Side-chain changes in a minibinder against the cysteine protease Prp

The target is ribosomal processing cysteine protease Prp from a Clostridiales bacterium.

Target sequence, possibly a single domain: MIRVFVQYGQDGLIREFAVKGHAGHGEAGRDIVCAAVSAVAQTAVIGLTDVVGICPKMVQKDGLLHCILPDGMSEREQAMAGTVLRTMFAGLKSIKCGYPNLLSIVEREVD

Starting binder sequence: GKRKKSLEEQLEILEKILRAMVEVAKEFAKTGDIEKAEKFAKKQAESMAKELGLDEDELEEVVSAMAKALKTAAKKFLKKQ

All structures, and all gains, losses and ties in binding, are computed rather than measured.

1. The first variant changes the binder from R to S at position 19, V to H at position 22 and A to S at position 73. Predicted affinity decreases sharply from the start. Originally, R19 grazes target T87, V22 rests on target V40 and G91, and A73 meets target A35, S38 and A39. The variant cannot be placed reliably on the target, and no single change can be blamed.

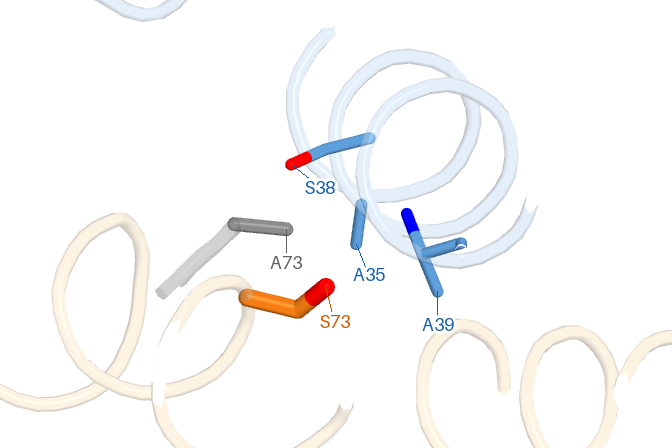
A to S at position 73 beside target A35, S38 and A39, with the old side chain gray, the new one orange and target residues blue. Throughout, dashed lines are the polar contacts of just the one model drawn; the discussion ignores those that don't recur across predictions.

2. With A to I at position 65, in binder helix 3, computed binding goes up. Alanine scarcely reaches target I46, whereas isoleucine packs against it, probably burying more nonpolar surface. This variant becomes the running best.

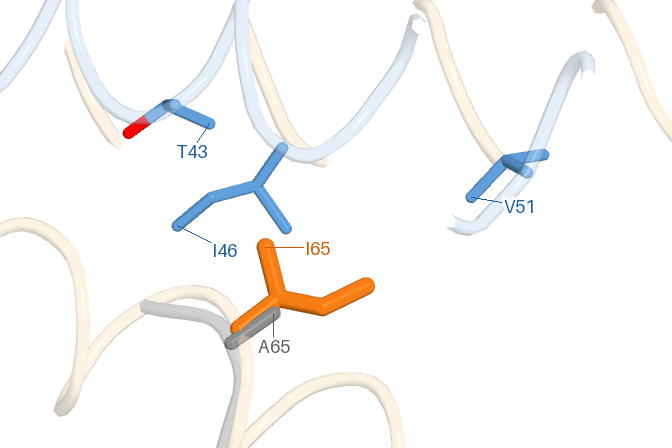
A to I at position 65, with target T43, I46 and V51.

3. Changing M to F at position 21, in binder helix 1, has a large negative predicted effect. Methionine lies against target A39 and T43, but no dependable bound arrangement emerges with phenylalanine. A rigid ring may not fit where a flexible chain does.

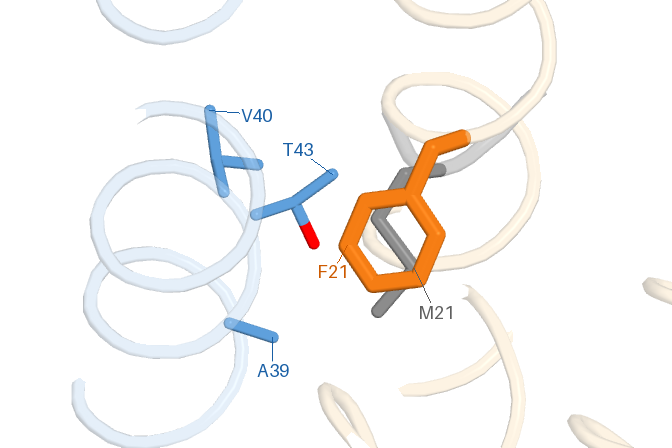
M to F at position 21, near target A39, V40 and T43.

4. The next variant changes V to T at position 22, and predicted affinity increases. Valine contacts target V40 and G91, while the similarly sized but more polar threonine retains only G91. The contacts do not explain the gain. T22 joins I65 in the running best.

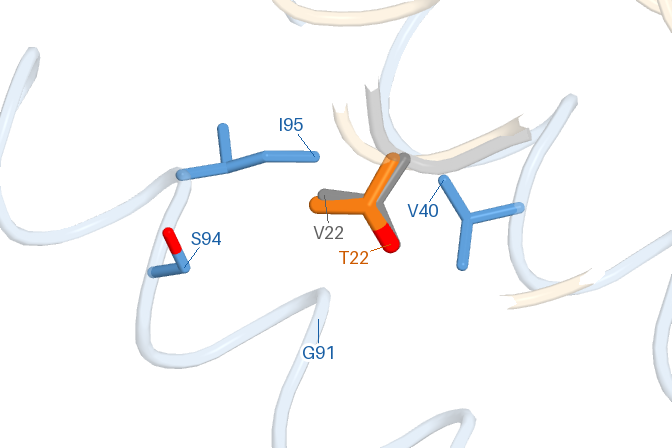
V to T at position 22, with target V40, G91, S94 and I95.

5. When F to L at position 28 accompanies A to F at position 29, computed binding goes down steeply. L28 preserves the contacts with target I32, A35 and A36. F29 reaches beyond alanine's partner, target Y99, to V33, A36, I95 and L102. The added ring may crowd this site, although the two changes are not separated.

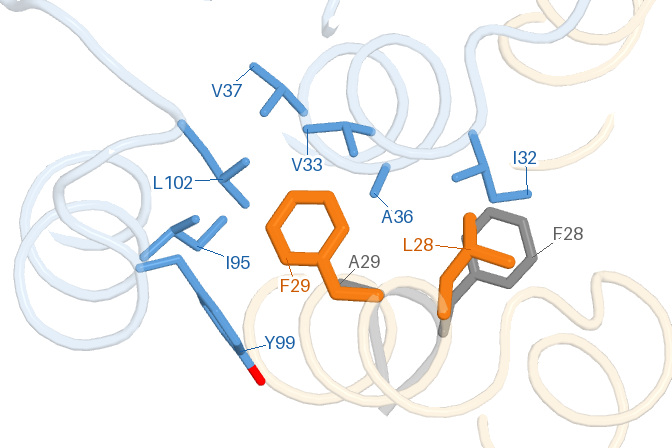
F to L at position 28 and A to F at position 29, with target I32, A36, I95 and Y99.

6. This variant combines E to M at position 15, F to L at position 28 and F to Y at position 77. The predicted effect is neutral, and none is kept. M15 adds target V84 and T87 to glutamate's contact with T83, which binder L11 loses. Y77 gains target G21 and a hydrogen bond to the G63 backbone. L28 again keeps its partners, and its presence here hints that F29 is the costlier change in variant 5.

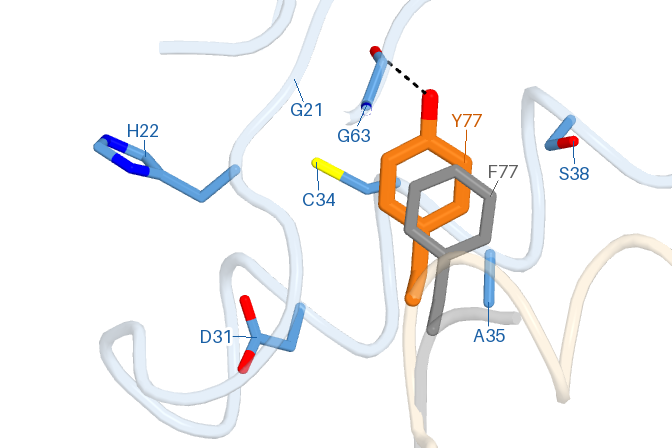
F to Y at position 77, with target G21, C34, A35, S38 and G63.

7. Predicted affinity decreases greatly on changing L to F at position 18, in helix 1. Both side chains sit among target T43, A44, V84, T87 and M88. Elsewhere, binder F28 loses target I32, and binder K76 loses its hydrogen bond to target Q60. The pocket seems sized for leucine, with the ring shifting how the binder sits.

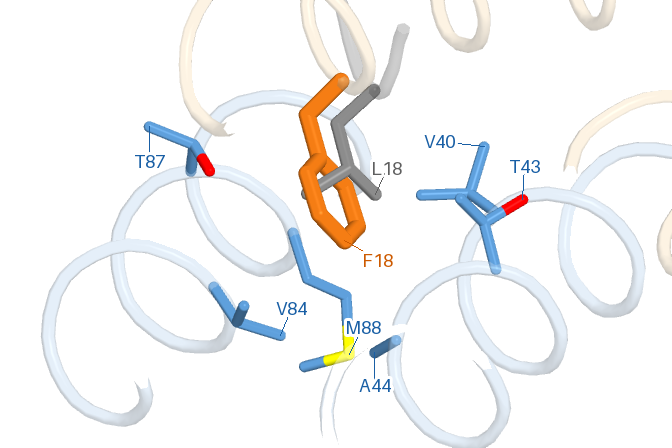
L to F at position 18, among target T43, A44, V84, T87 and M88.

8. For A to L at position 69, in helix 3, the predicted effect is strongly negative. Alanine contacts target Q42 and T43, whereas leucine contacts T43 and I46. The binder backbone gains hydrogen bonds to target Y99, but binder K26 and F28 lose packing against target S94 and A36, respectively. These distant shifts suggest that the longer side chain tilts the binder.

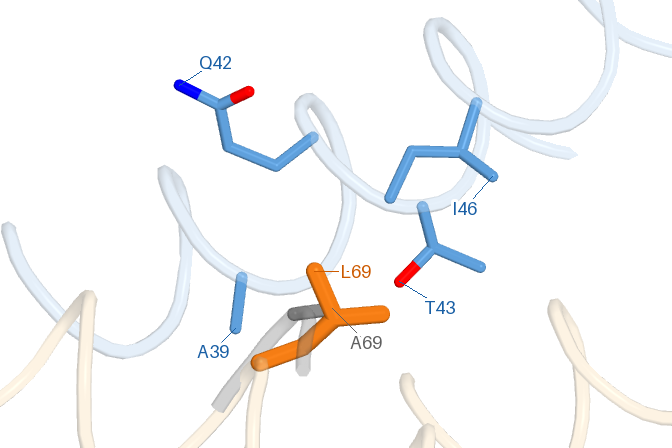
A to L at position 69, facing target A39, Q42, T43 and I46.

9. With L to T at position 11, M to S at position 21 and A to W at position 69, computed binding goes far down. In the running best, L11 covers target M80 and T83, M21 covers A39 and V40, and A69 covers Q42 and T43. The variant yields no trustworthy complex. Crowding by tryptophan would agree with variant 8, but shortening the other side chains could also matter.

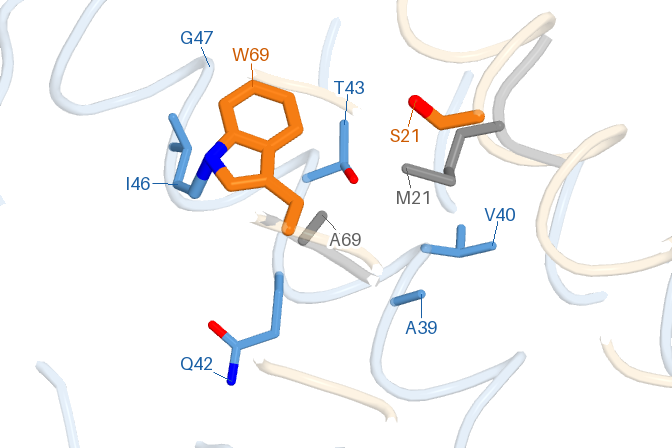
A to W at position 69 and M to S at position 21, with target A39, V40, Q42 and T43.

10. Changing A to E at position 73 decreases predicted affinity substantially. Glutamate keeps alanine's contacts with target A35, S38 and A39. However, binder F77 slides from target C34 and A35 to D31 and I32, and the hydrogen bond from binder K76 to target Q60 disappears. A long, charged side chain probably fits poorly where the helices approach so closely.

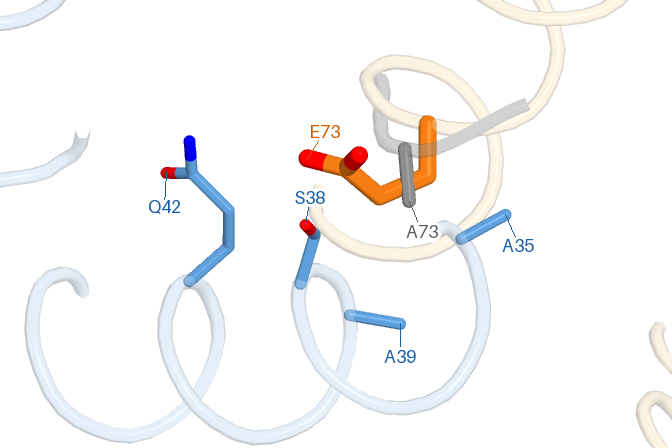
A to E at position 73, with target A35, S38, A39 and Q42.

11. A change of A to P at position 69 leaves computed binding about level and is not retained. Proline adds target A39 and I46 to alanine's Q42 and T43, while binder A73 loses target S38 and binder K76 loses its bond to target Q60. Compactness may explain why proline is tolerated, despite its tendency to disturb helices.

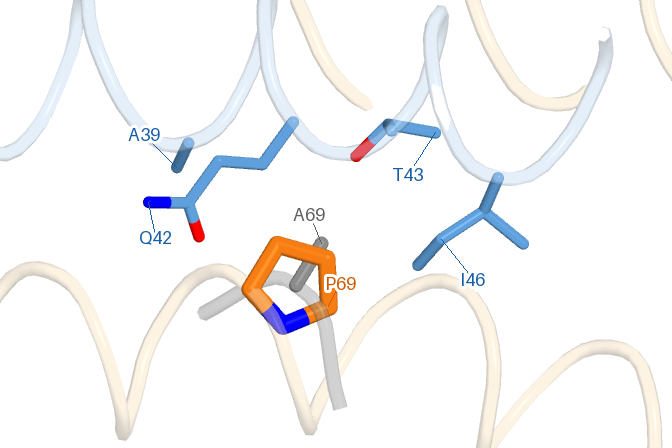
A to P at position 69, beside target A39, Q42, T43 and I46.

12. Together, T to W at position 22, K to Y at position 68 and F to M at position 77 have a large negative predicted effect. Beforehand, T22 touches target G91, K68 lies on target I46, and F77 fits against target C34, A35, S38 and G63. The new placement is too uncertain to read. Added bulk at position 22 and loss of the ring at 77 are both plausible causes.

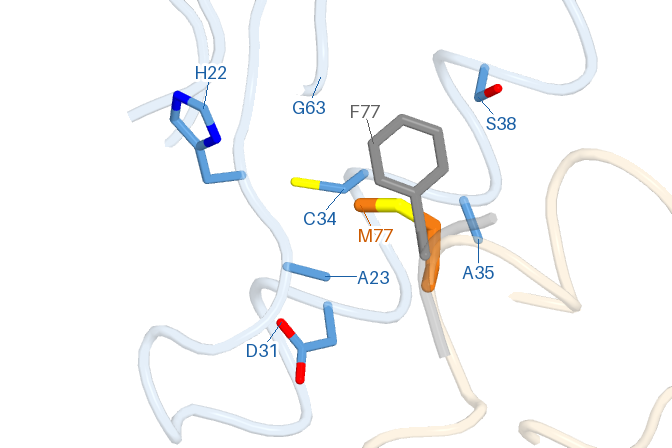
F to M at position 77, with target C34, A35, S38 and G63.

13. After L to Y at position 11, in helix 1, computed binding goes down sharply. Tyrosine retains leucine's contacts with target M80 and T83 and adds A79. The ring may be awkward to accommodate, but the contacts alone do not account for the loss.

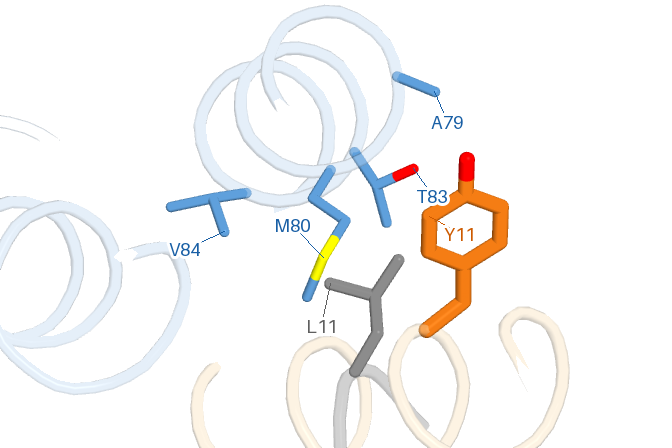
L to Y at position 11, near target A79, M80, T83 and V84.

14. The variant with A to F at position 73 shows a large decrease in predicted affinity. Phenylalanine keeps target A35 and A39 but loses S38. Binder F28 and F77 lose target A36 and C34, respectively, and the hydrogen bond to target Q60 breaks. Since glutamate is also unfavorable here, size is the likely common cause.

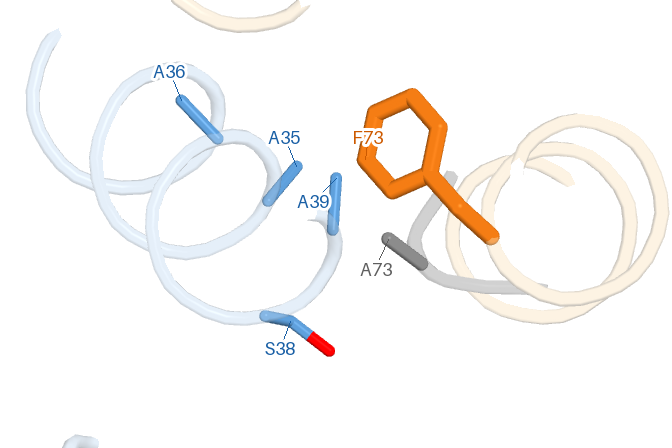
A to F at position 73, with target A35, A36, S38 and A39.

15. Pairing K to R at position 68 with F to Y at position 77 increases predicted affinity. Arginine keeps lysine's packing against target I46 and adds a salt bridge to D50. Tyrosine preserves the ring's contacts, adds target G21 and hydrogen-bonds to the G63 backbone. Both add polar interactions without sacrificing packing, so either may contribute. Both enter the running best.

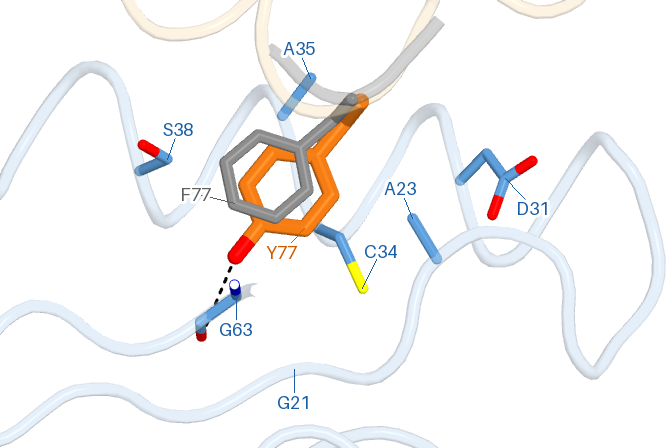
F to Y at position 77, among target G21, A23, C34, A35, S38 and G63.

16. For L to R at position 14, in helix 1, the predicted effect is negative. Leucine contacts target V51, M80 and V84. Arginine keeps V51, reaches G47 and forms a salt bridge with D50, but gives up M80 and V84. The charge pair apparently does not repay the lost hydrophobic packing.

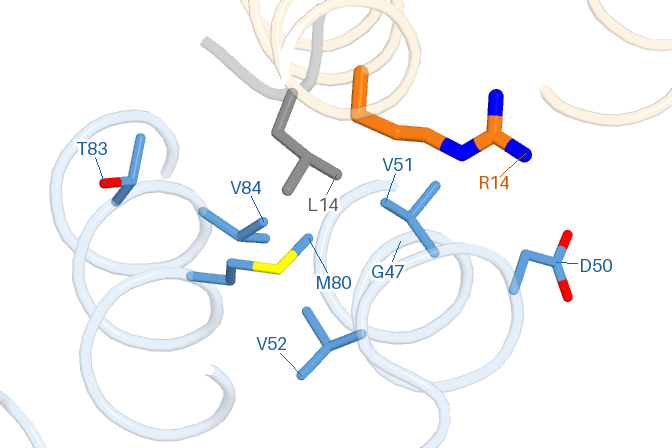
L to R at position 14, with target G47, D50, V51, M80 and V84.

17. With M to Q at position 21, A to G at position 69 and T to L at position 72, computed binding goes up. Glutamine gives up methionine's contacts with target A39 and V40 but stays on T43 and hydrogen-bonds to it. Glycine only brushes target Q42 and T43, where alanine packs, and leucine replaces threonine against Q42. Binder K76 loses its bond to target Q60, so that bond appears dispensable. The new hydrogen bond or reduced bulk at position 69 may help, though neither is isolated. All three changes are carried forward.

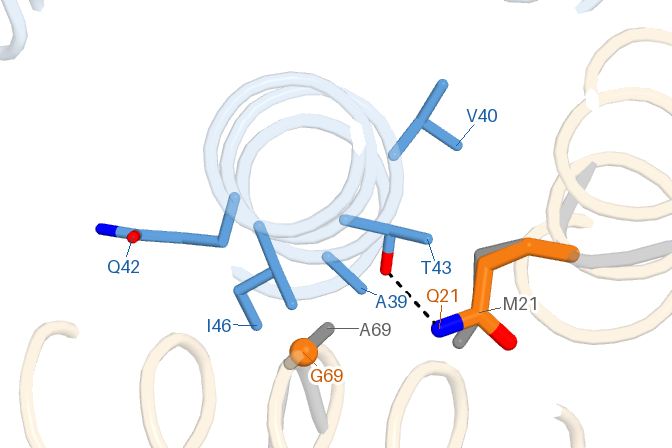
M to Q at position 21 and A to G at position 69, with target A39, Q42, T43 and I46.

18. Combining L to E at position 11, R to M at position 19 and A to V at position 74 leaves predicted affinity essentially unchanged. E11 keeps target A79 and M80 and gains a hydrogen bond to T83. Meanwhile, binder Q10 loses its bond to target R76 and binder F28 loses target A35, perhaps offsetting that gain. Position 19 still only skims target T87, and position 74 has no lasting partner. The running best stands.

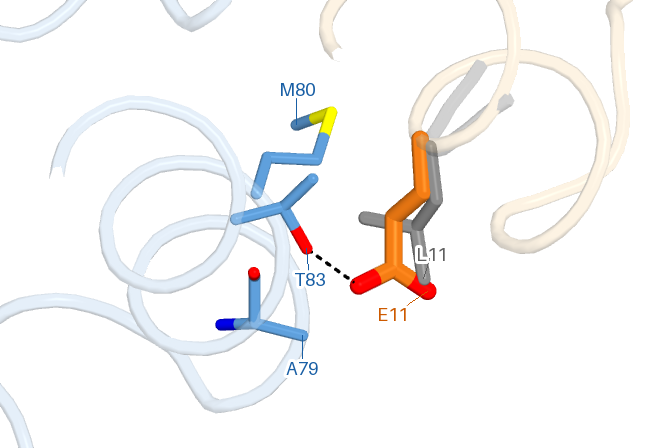
L to E at position 11, beside target A79, M80 and T83.

19. Changing E to K at position 51, in binder helix 2, has a neutral predicted effect. Neither residue contacts the target consistently, which probably explains why reversing the charge matters little. The change is not kept.

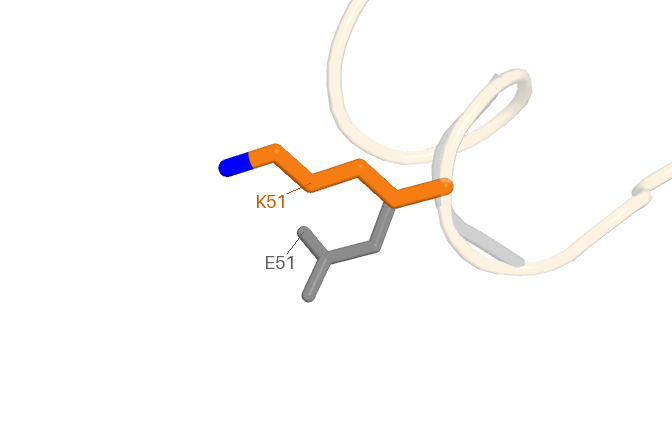
E to K at position 51, with no target residue near enough to draw.

Variant 17 is the best design overall, with a confidently modelled interface and predicted affinity far above the start. It carries Q21, T22, I65, R68, G69, L72 and Y77.

Final binder sequence: GKRKKSLEEQLEILEKILRAQTEVAKEFAKTGDIEKAEKFAKKQAESMAKELGLDEDELEEVVSIMARGLKLAAKKYLKKQ

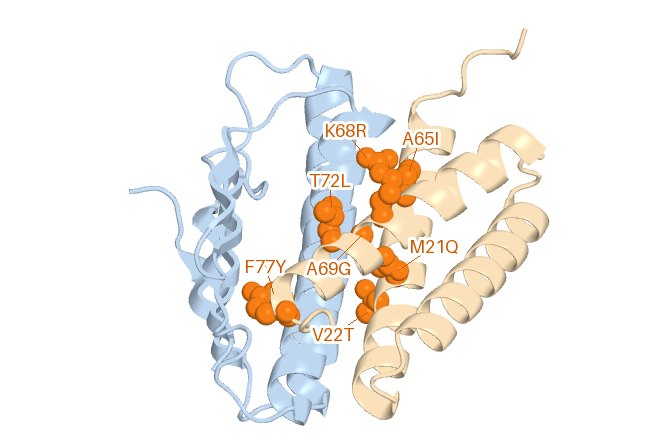
The final complex, with the target pale blue, the binder pale orange and side chains that differ from the start as orange spheres.

The predictions favor a binder that lays helices 1 and 3 closely against a mostly helical, largely nonpolar surface. On helix 1, they favor leucines at positions 14 and 18, covering target V51, M80 and V84 and the pocket around A44 and M88. Position 11 accommodates leucine or, in one combination, glutamate. Threonine is preferred to valine at position 22, and glutamine at 21 can pair with target T43. Binder F28 and A29 continue the packing toward target I32 and Y99.

On helix 3, the predictions favor isoleucine at position 65 against target I46, a compact residue at 69 and alanine at 73. Arginine at 68 near target D50, leucine at 72 on target Q42 and tyrosine at 77 against target C34, A35 and S38 are supported only in combination, as are binder Q21 and G69.

The predictions argue against aromatic rings at binder positions 11, 18, 21 and 73, and probably 29, as well as leucine at 69, glutamate at 73 and arginine at 14. Across these variants, computed binding appears to depend more on side chains fitting the available space than on their reaching additional target residues.